Side-chain recognition between a minibinder and pyridoxamine 5'-phosphate oxidase

The target, bacterial pyridoxamine 5'-phosphate oxidase: MTVEQNVHLEDIMPALQGVIPTIVATASLDHTPNVTYISQVYFVDEHHVALSYQFFNKTIRNVRENPVLTAIITCPVHYDLYKLLLRYEESQTEGEIFDAMEIQLEALASAQKKEGIFKLKAADIYRVISIEKM

The starting binder, 85 residues long: DDDDDDDDDEIREEIKKVARKLMRALVEIFKSLGPPNVDKDEIEDIVVMHLYRLFRRKAPSLTIEEVDDIVFYELGFDDLYNELQ

The site is a largely nonpolar surface of strands and loops. Binder helix 1 runs from target Y79 and L81, across I72, to A27 and P33, passing the charged K83 and E132. Helix 2 lies against target V35, Y37, I23, T74 and Y79. All complexes here are modeled, and the binding outcomes are predictions drawn from them, not measurements. Each mutant is made from and compared with the current lead, initially the starting binder.

1. L33F edits a helix 1 leucine that rests on target T26 and A27 and makes a backbone hydrogen bond to H31. The mutation is predicted to boost affinity greatly, and this mutant becomes the current lead. The phenylalanine keeps those contacts and adds target A25 and P33, probably because its flat ring covers more nonpolar surface.

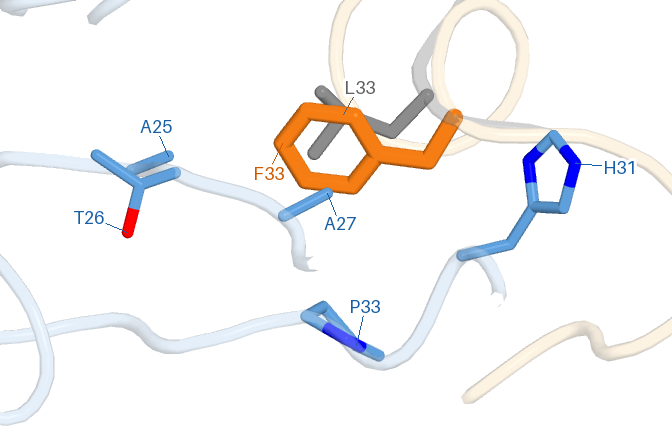
L33F beside target A25, T26, A27, H31 and P33, with the old side chain gray, the new one orange and target residues blue. Only one of the repeated predictions is pictured each time, with dashes for its possible hydrogen bonds; the text counts only contacts that most of the models share.

2. R24F, F33W, E42I and L54V come together. Binder R24 lies on target M134, F33 on A25 through A27 and P33, and L54 on I20, T74 and Y79; E42 grazes target V35. In the model, they make for a far worse binder. F24 and I42 find no steady partner, while W33 keeps its packing but loses the hydrogen bond to target H31. The larger ring may displace the backbone, though no edit is isolated.

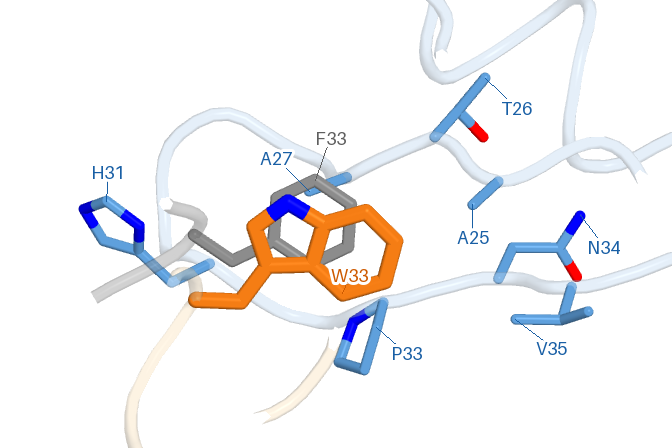
F33W with target A25 to A27, H31 and P33 to V35.

3. R24K, E28G, L54F and R57A alter the binder's contacts with target M134, K83 (a salt bridge), the I20/T74/Y79 patch and V19, respectively. The predicted verdict is a severely impaired binder. The model cannot place it reliably, so contacts offer no explanation, although glycine generally destabilizes a helix.

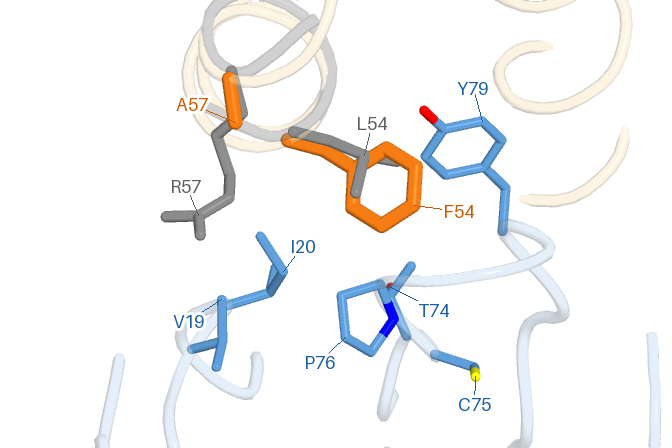
L54F and R57A laid onto the earlier design's pose, with target V19, I20, T74, C75, P76 and Y79.

4. R24K and L54V now appear as a pair, replacing the arginine on target M134 and the leucine on target I20, T74 and Y79. Our model estimates that they boost binding, and both carry forward. K24 still meets target M134, V54 keeps I20 and Y79 but leaves T74, and binder L22 picks up target I23. The smaller valine may let the helices settle closer, though the lysine could contribute. Neither edit, it seems, was sufficient to cause the earlier losses.

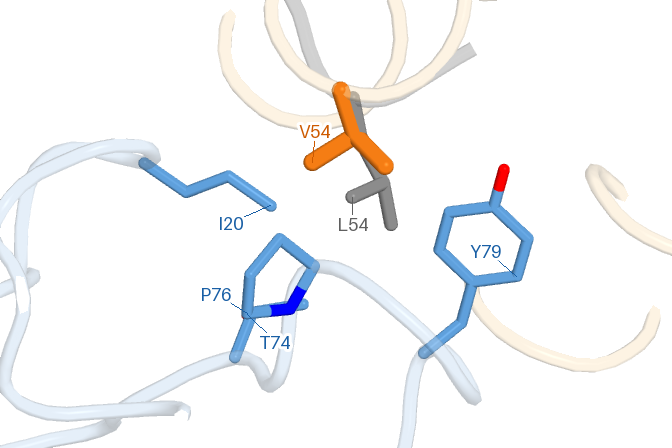
L54V with target I20, T74, P76 and Y79.

5. D8V, K17R, P35A and E42W replace binder residues that have no lasting hold on the target. These mutations are predicted to raise affinity, and all enter the current lead. W42, in helix 2, spreads over target P33, N34 and V35, and the loop residue A35 also meets P33. Binder R17 and K21 hydrogen-bond to the backbone of target H78 and M134, respectively, while E14 leaves target Y79 and V8 stays clear. Burial of the tryptophan is a plausible source of the gain, but the credit is shared.

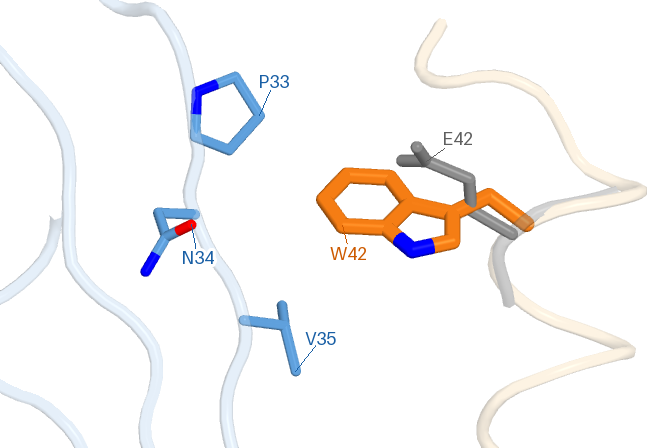
E42W with target P33, N34 and V35.

6. F30W and V38W enlarge a helix 1 ring seated on target P33 and V35 and a loop valine that brushes P33. The pair makes for a worse predicted binder, and the current lead stands. W30 reaches only the same partners, and W38 has none. The added bulk appears to buy no new surface.

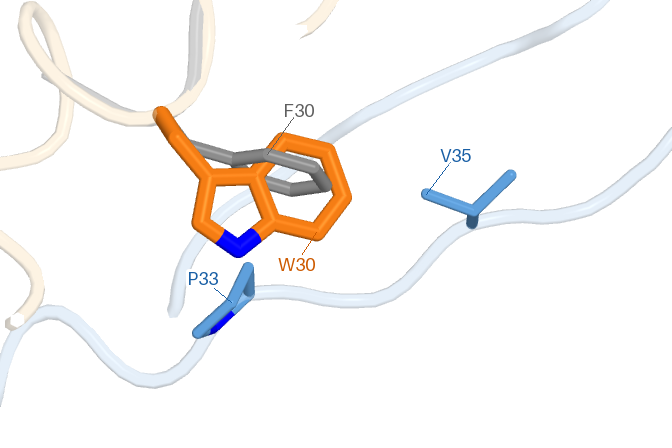
F30W with target P33 and V35.

7. L26G, F30M, I46V and R53K change the binder side chains lying on target I72, P33/V35, V35 and Y37, respectively. The computed verdict is strongly impaired binding. No dependable complex emerges. Trimming several packing groups while putting glycine in a helix could weaken both interface and fold, but the cause is unresolved.

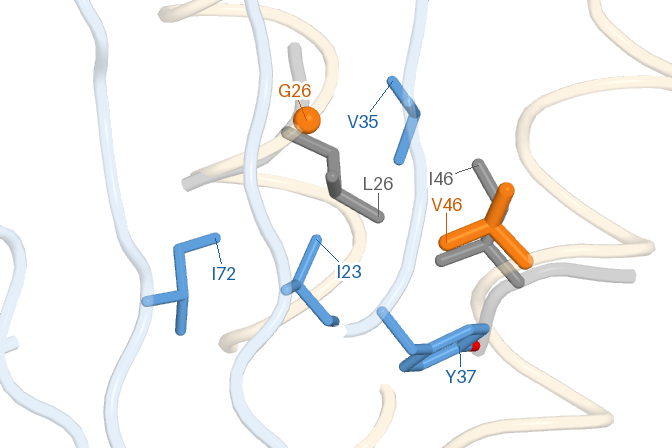
I46V and L26G with target I23, V35, Y37 and I72.

8. I46V and R57K edit helix 2, where the isoleucine sits on target V35 and the arginine skims V19, I20 and P76. Our model estimates sharply diminished binding. V46 loses target V35 and only grazes I23 and Y37, K57 has no stable partner, and binder W42 slips off target P33. Both replacements are shorter, so lost reach may be responsible at either position.

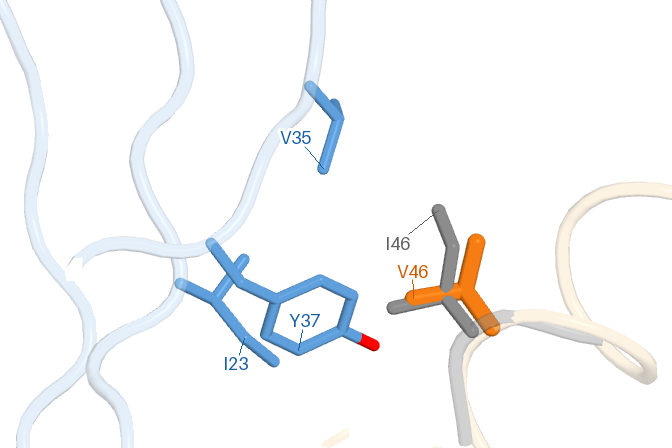
I46V with target I23, V35 and Y37.

9. D9E, V27I, W42I and M49E are combined. Binder D9 and V27 lie clear of the target, W42 covers target P33 through V35, and M49 brushes target Y37. The mutations are predicted to compromise affinity. E49 settles against target Y37, but E9, I27 and I42 make no steady contact. Losing the tryptophan's broad face is the likeliest cost, in keeping with mutant 5.

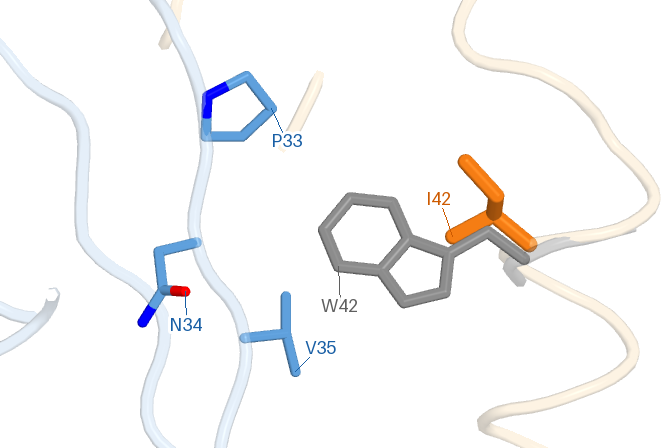
W42I with target P33, N34 and V35.

10. D9E returns with I29T, I43V and M49D. Binder I29 lies against target T70, I72 and K83, M49 brushes target Y37, and D9 and I43 have no regular partner. The set makes for a better predicted binder and becomes the current lead. T29 retains only target T70, D49 just reaches Y37, and E9 and V43 stay away. Binder V18 and F33 also lose their packing on target L81 and P33, respectively. These thinner contacts do not explain the gain.

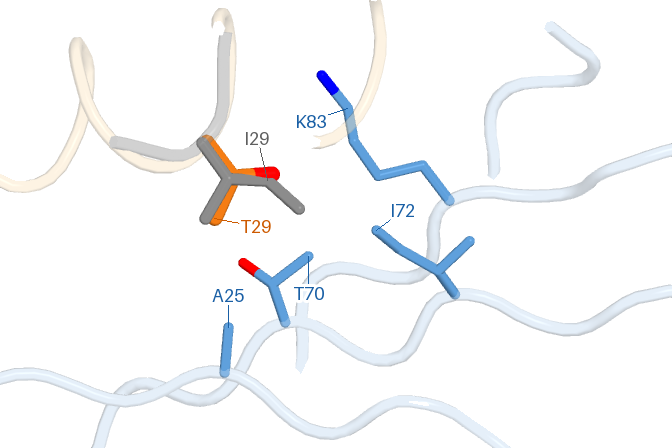
I29T with target A25, T70, I72 and K83.

11. A25K, R53Y, R57K and K58F are applied next. Binder A25 nestles against target I72 and M134, while R53, R57 and K58 meet target Y37, V19 and, faintly, Y79. The modeled verdict is a badly impaired binder. K25 gains a salt bridge to target E132 but leaves I72, and binder L22, K24 and E28 lose their links to target L81, M134 and K83. Y53 shifts to target P21, K57 meets V19 and I20, and F58 lies on Y79. The long lysine at 25 may pry helix 1 away, although the other edits could also matter.

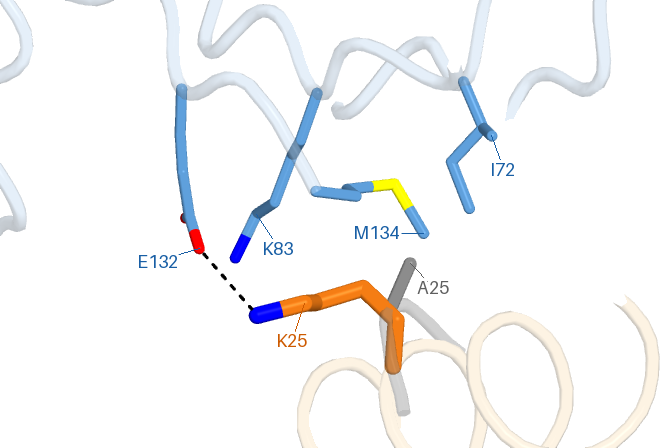
A25K with target I72, K83, E132 and M134.

12. K21F and E28D replace a lysine that lies on target M134 and hydrogen-bonds to its backbone, and a glutamate that pairs with target K83 near the like-charged E132. Our model estimates essentially unchanged binding, so the current lead stays. F21 keeps the packing without the bond, D28 hardly reaches target K83, and binder V18 regains target L81. Added nonpolar contact and less repulsion may offset the lost polar bonds.

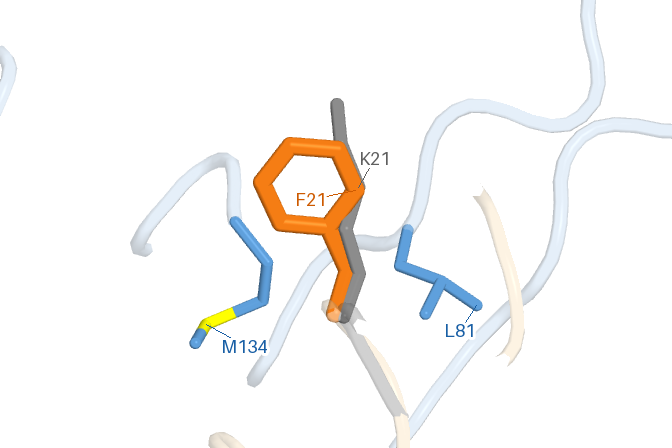
K21F with target L81 and M134.

13. T29W alone replaces the small binder residue resting on target T70. The mutation is predicted to compromise affinity severely. The tryptophan touches target A25, T26, P33 and V35 and hydrogen-bonds to T70, but binder L22 loses target L81 and F33 loses target A25. A position that accepts isoleucine or threonine probably cannot house this ring without displacing its neighbors.

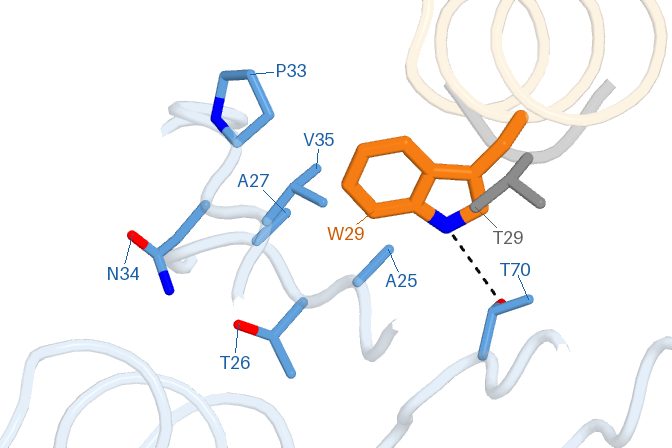
T29W with target A25 to A27, P33 to V35 and T70.

14. A25Q alone lengthens the binder alanine tucked against target I72 and M134. It makes for a far worse binder in the prediction. The glutamine keeps both partners and hydrogen-bonds to target K83, yet binder L22 leaves target L81, K24 leaves M134, and K21 loses its hydrogen bond. As suspected in mutant 11, anything much longer than a methyl group seems to wedge the surfaces apart.

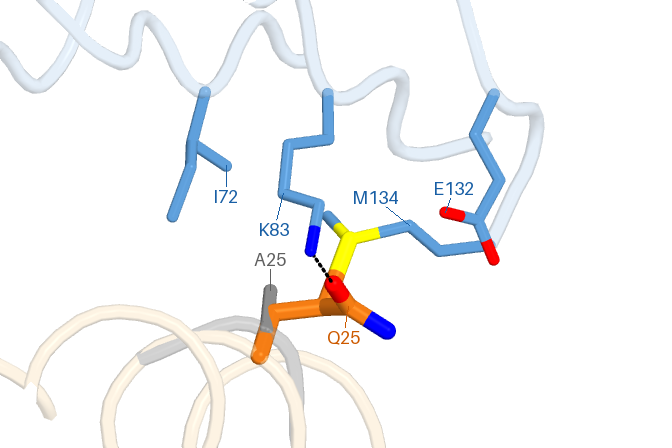
A25Q with target I72, K83, E132 and M134.

15. V18I and E28I edit a valine that skims target Y79 and L81 and the glutamate paired with target K83. The predicted verdict is an impaired binder. I18 packs more fully on both its partners, but I28 only brushes target K83 and M134, and binder L22 and A25 lose target L81 and I72, respectively. Since mutant 12 tolerates losing the salt bridge, disturbed packing or removal of the acid altogether is the more plausible cause.

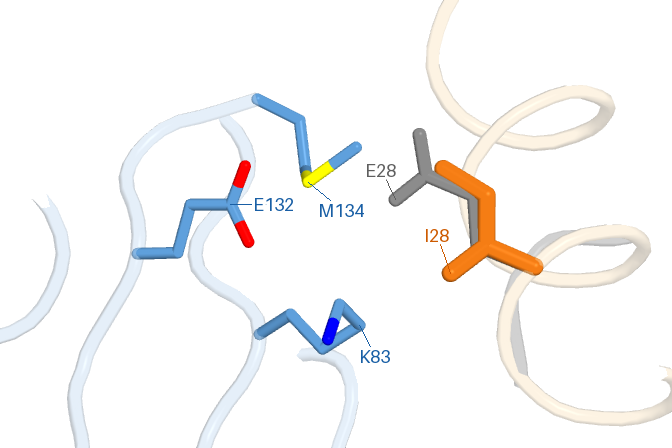
E28I with target K83, E132 and M134.

16. A25W, L26F, E28T and F55E change the binder residues meeting target I72/M134, I72, K83 and Y79, respectively. Our model estimates greatly diminished binding. W25 reaches across to target I23 and T70, F26 moves to target V35, and T28 and E55 lose contact. Binder L22 comes off target I23 and L81. The rearrangement again suggests crowding at position 25, compounded perhaps by the other losses.

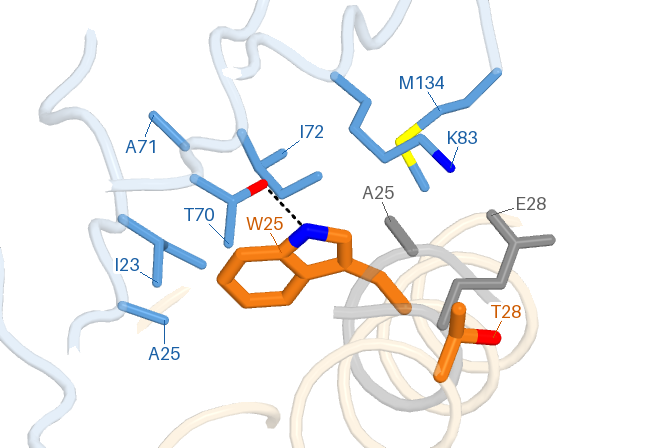
A25W and E28T with target I23, A25, T70, A71, I72, K83 and M134.

17. K24R and H50Q replace the lysine on target M134 and a histidine that lies on target I23 and hydrogen-bonds to T74. The mutations are predicted to leave affinity about the same, and neither is kept. R24 holds target M134, while Q50 keeps I23 and bonds to the backbone of target P21, which binder R53 now touches too. One hydrogen bond apparently substitutes for another.

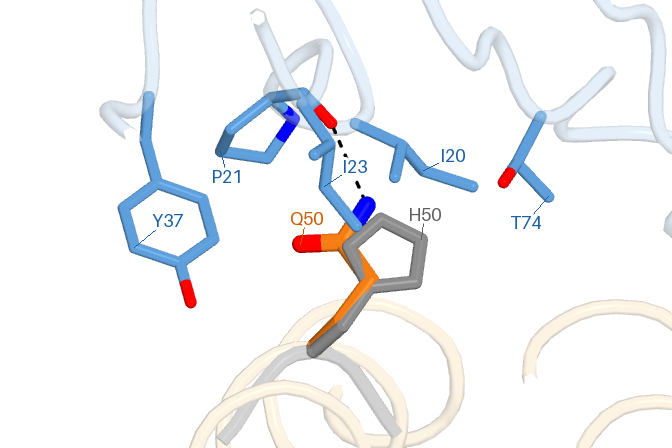
H50Q with target I20, P21, I23, Y37 and T74.

18. F30K alone exchanges the binder ring on target P33 and V35 for a charged chain. The model finds that it makes for a worse binder. The lysine has no steady partner, and although binder F33 regains target P33, this evidently does not compensate. The patch probably needs nonpolar cover.

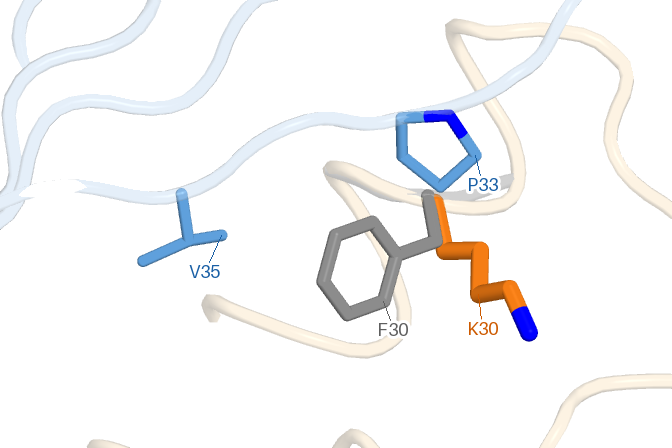
F30K with target P33 and V35.

19. L22R, F33N, A35Q and R57L alter the binder's contacts with target I23/I72/L81, A25 through A27 and H31, P33, and V19, respectively. The computed verdict is a heavily impaired binder. Its placement is too uncertain to read contacts from, but polar groups at the hydrophobic positions 22 and 33 would plausibly be costly to bury.

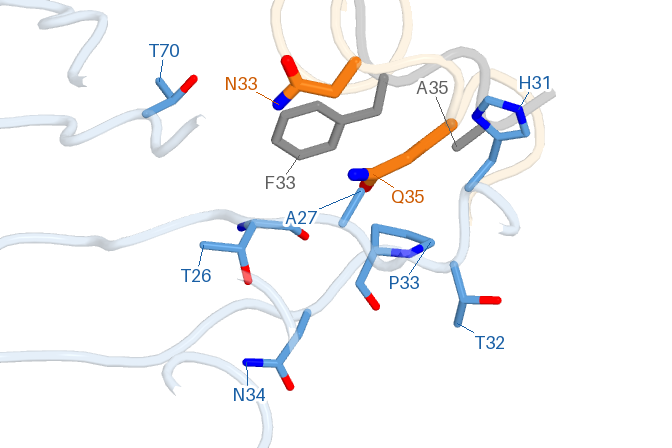
F33N and A35Q laid onto the earlier design's pose, with target T26, A27, H31 to N34 and T70.

The best design overall is mutant 10, which carries D8V, D9E, K17R, R24K, I29T, L33F, P35A, E42W, I43V, M49D and L54V. Its interface is confidently modeled, and it is predicted to bind far better than the starting binder.

Its sequence: DDDDDDDVEEIREEIKRVARKLMKALVETFKSFGAPNVDKDWVEDIVVDHLYRVFRRKAPSLTIEEVDDIVFYELGFDDLYNELQ

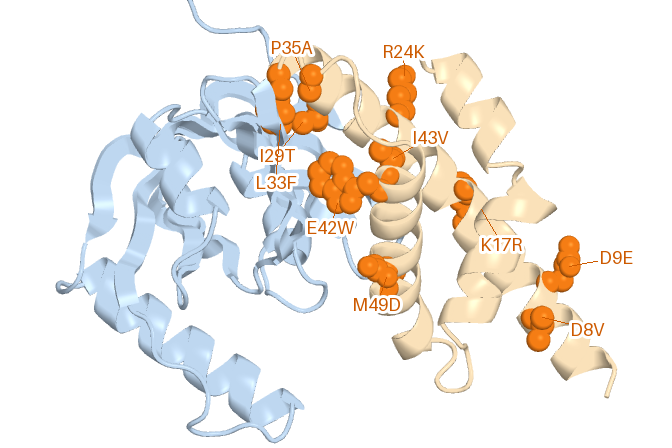
The whole final complex, with the target pale blue, the binder pale orange and side chains that differ from the start as orange spheres.

The predictions favor a binder with aromatic cover at one end of the site and small side chains where helix 1 passes close. Phenylalanine at binder position 33, over target A25 through A27, is the one gain traced to a single edit, and F30 suits target P33 and V35. W42 appears to extend this cover, with I46 beside it on target V35. Binder L22 and L26 supply aliphatic packing around target I72, while V54 and F55 meet target Y79, though all these were tested only alongside other edits.

The predictions also favor alanine at binder position 25 and a modest side chain, such as threonine, at 29. Polar contacts look more adaptable: positions 21, 24 and 50 accept alternatives, and 28 takes either acid near target K83. Arginine at 57 is prudent to keep, since every mutant replacing it fares much worse in the model, always with other edits present. The things to avoid are bulk at 25 or 29, charge in place of nonpolar packing, and probably glycine within helix 1. On this modeled surface, a new hydrogen bond or salt bridge does not appear to repay the displacement of neighboring side chains.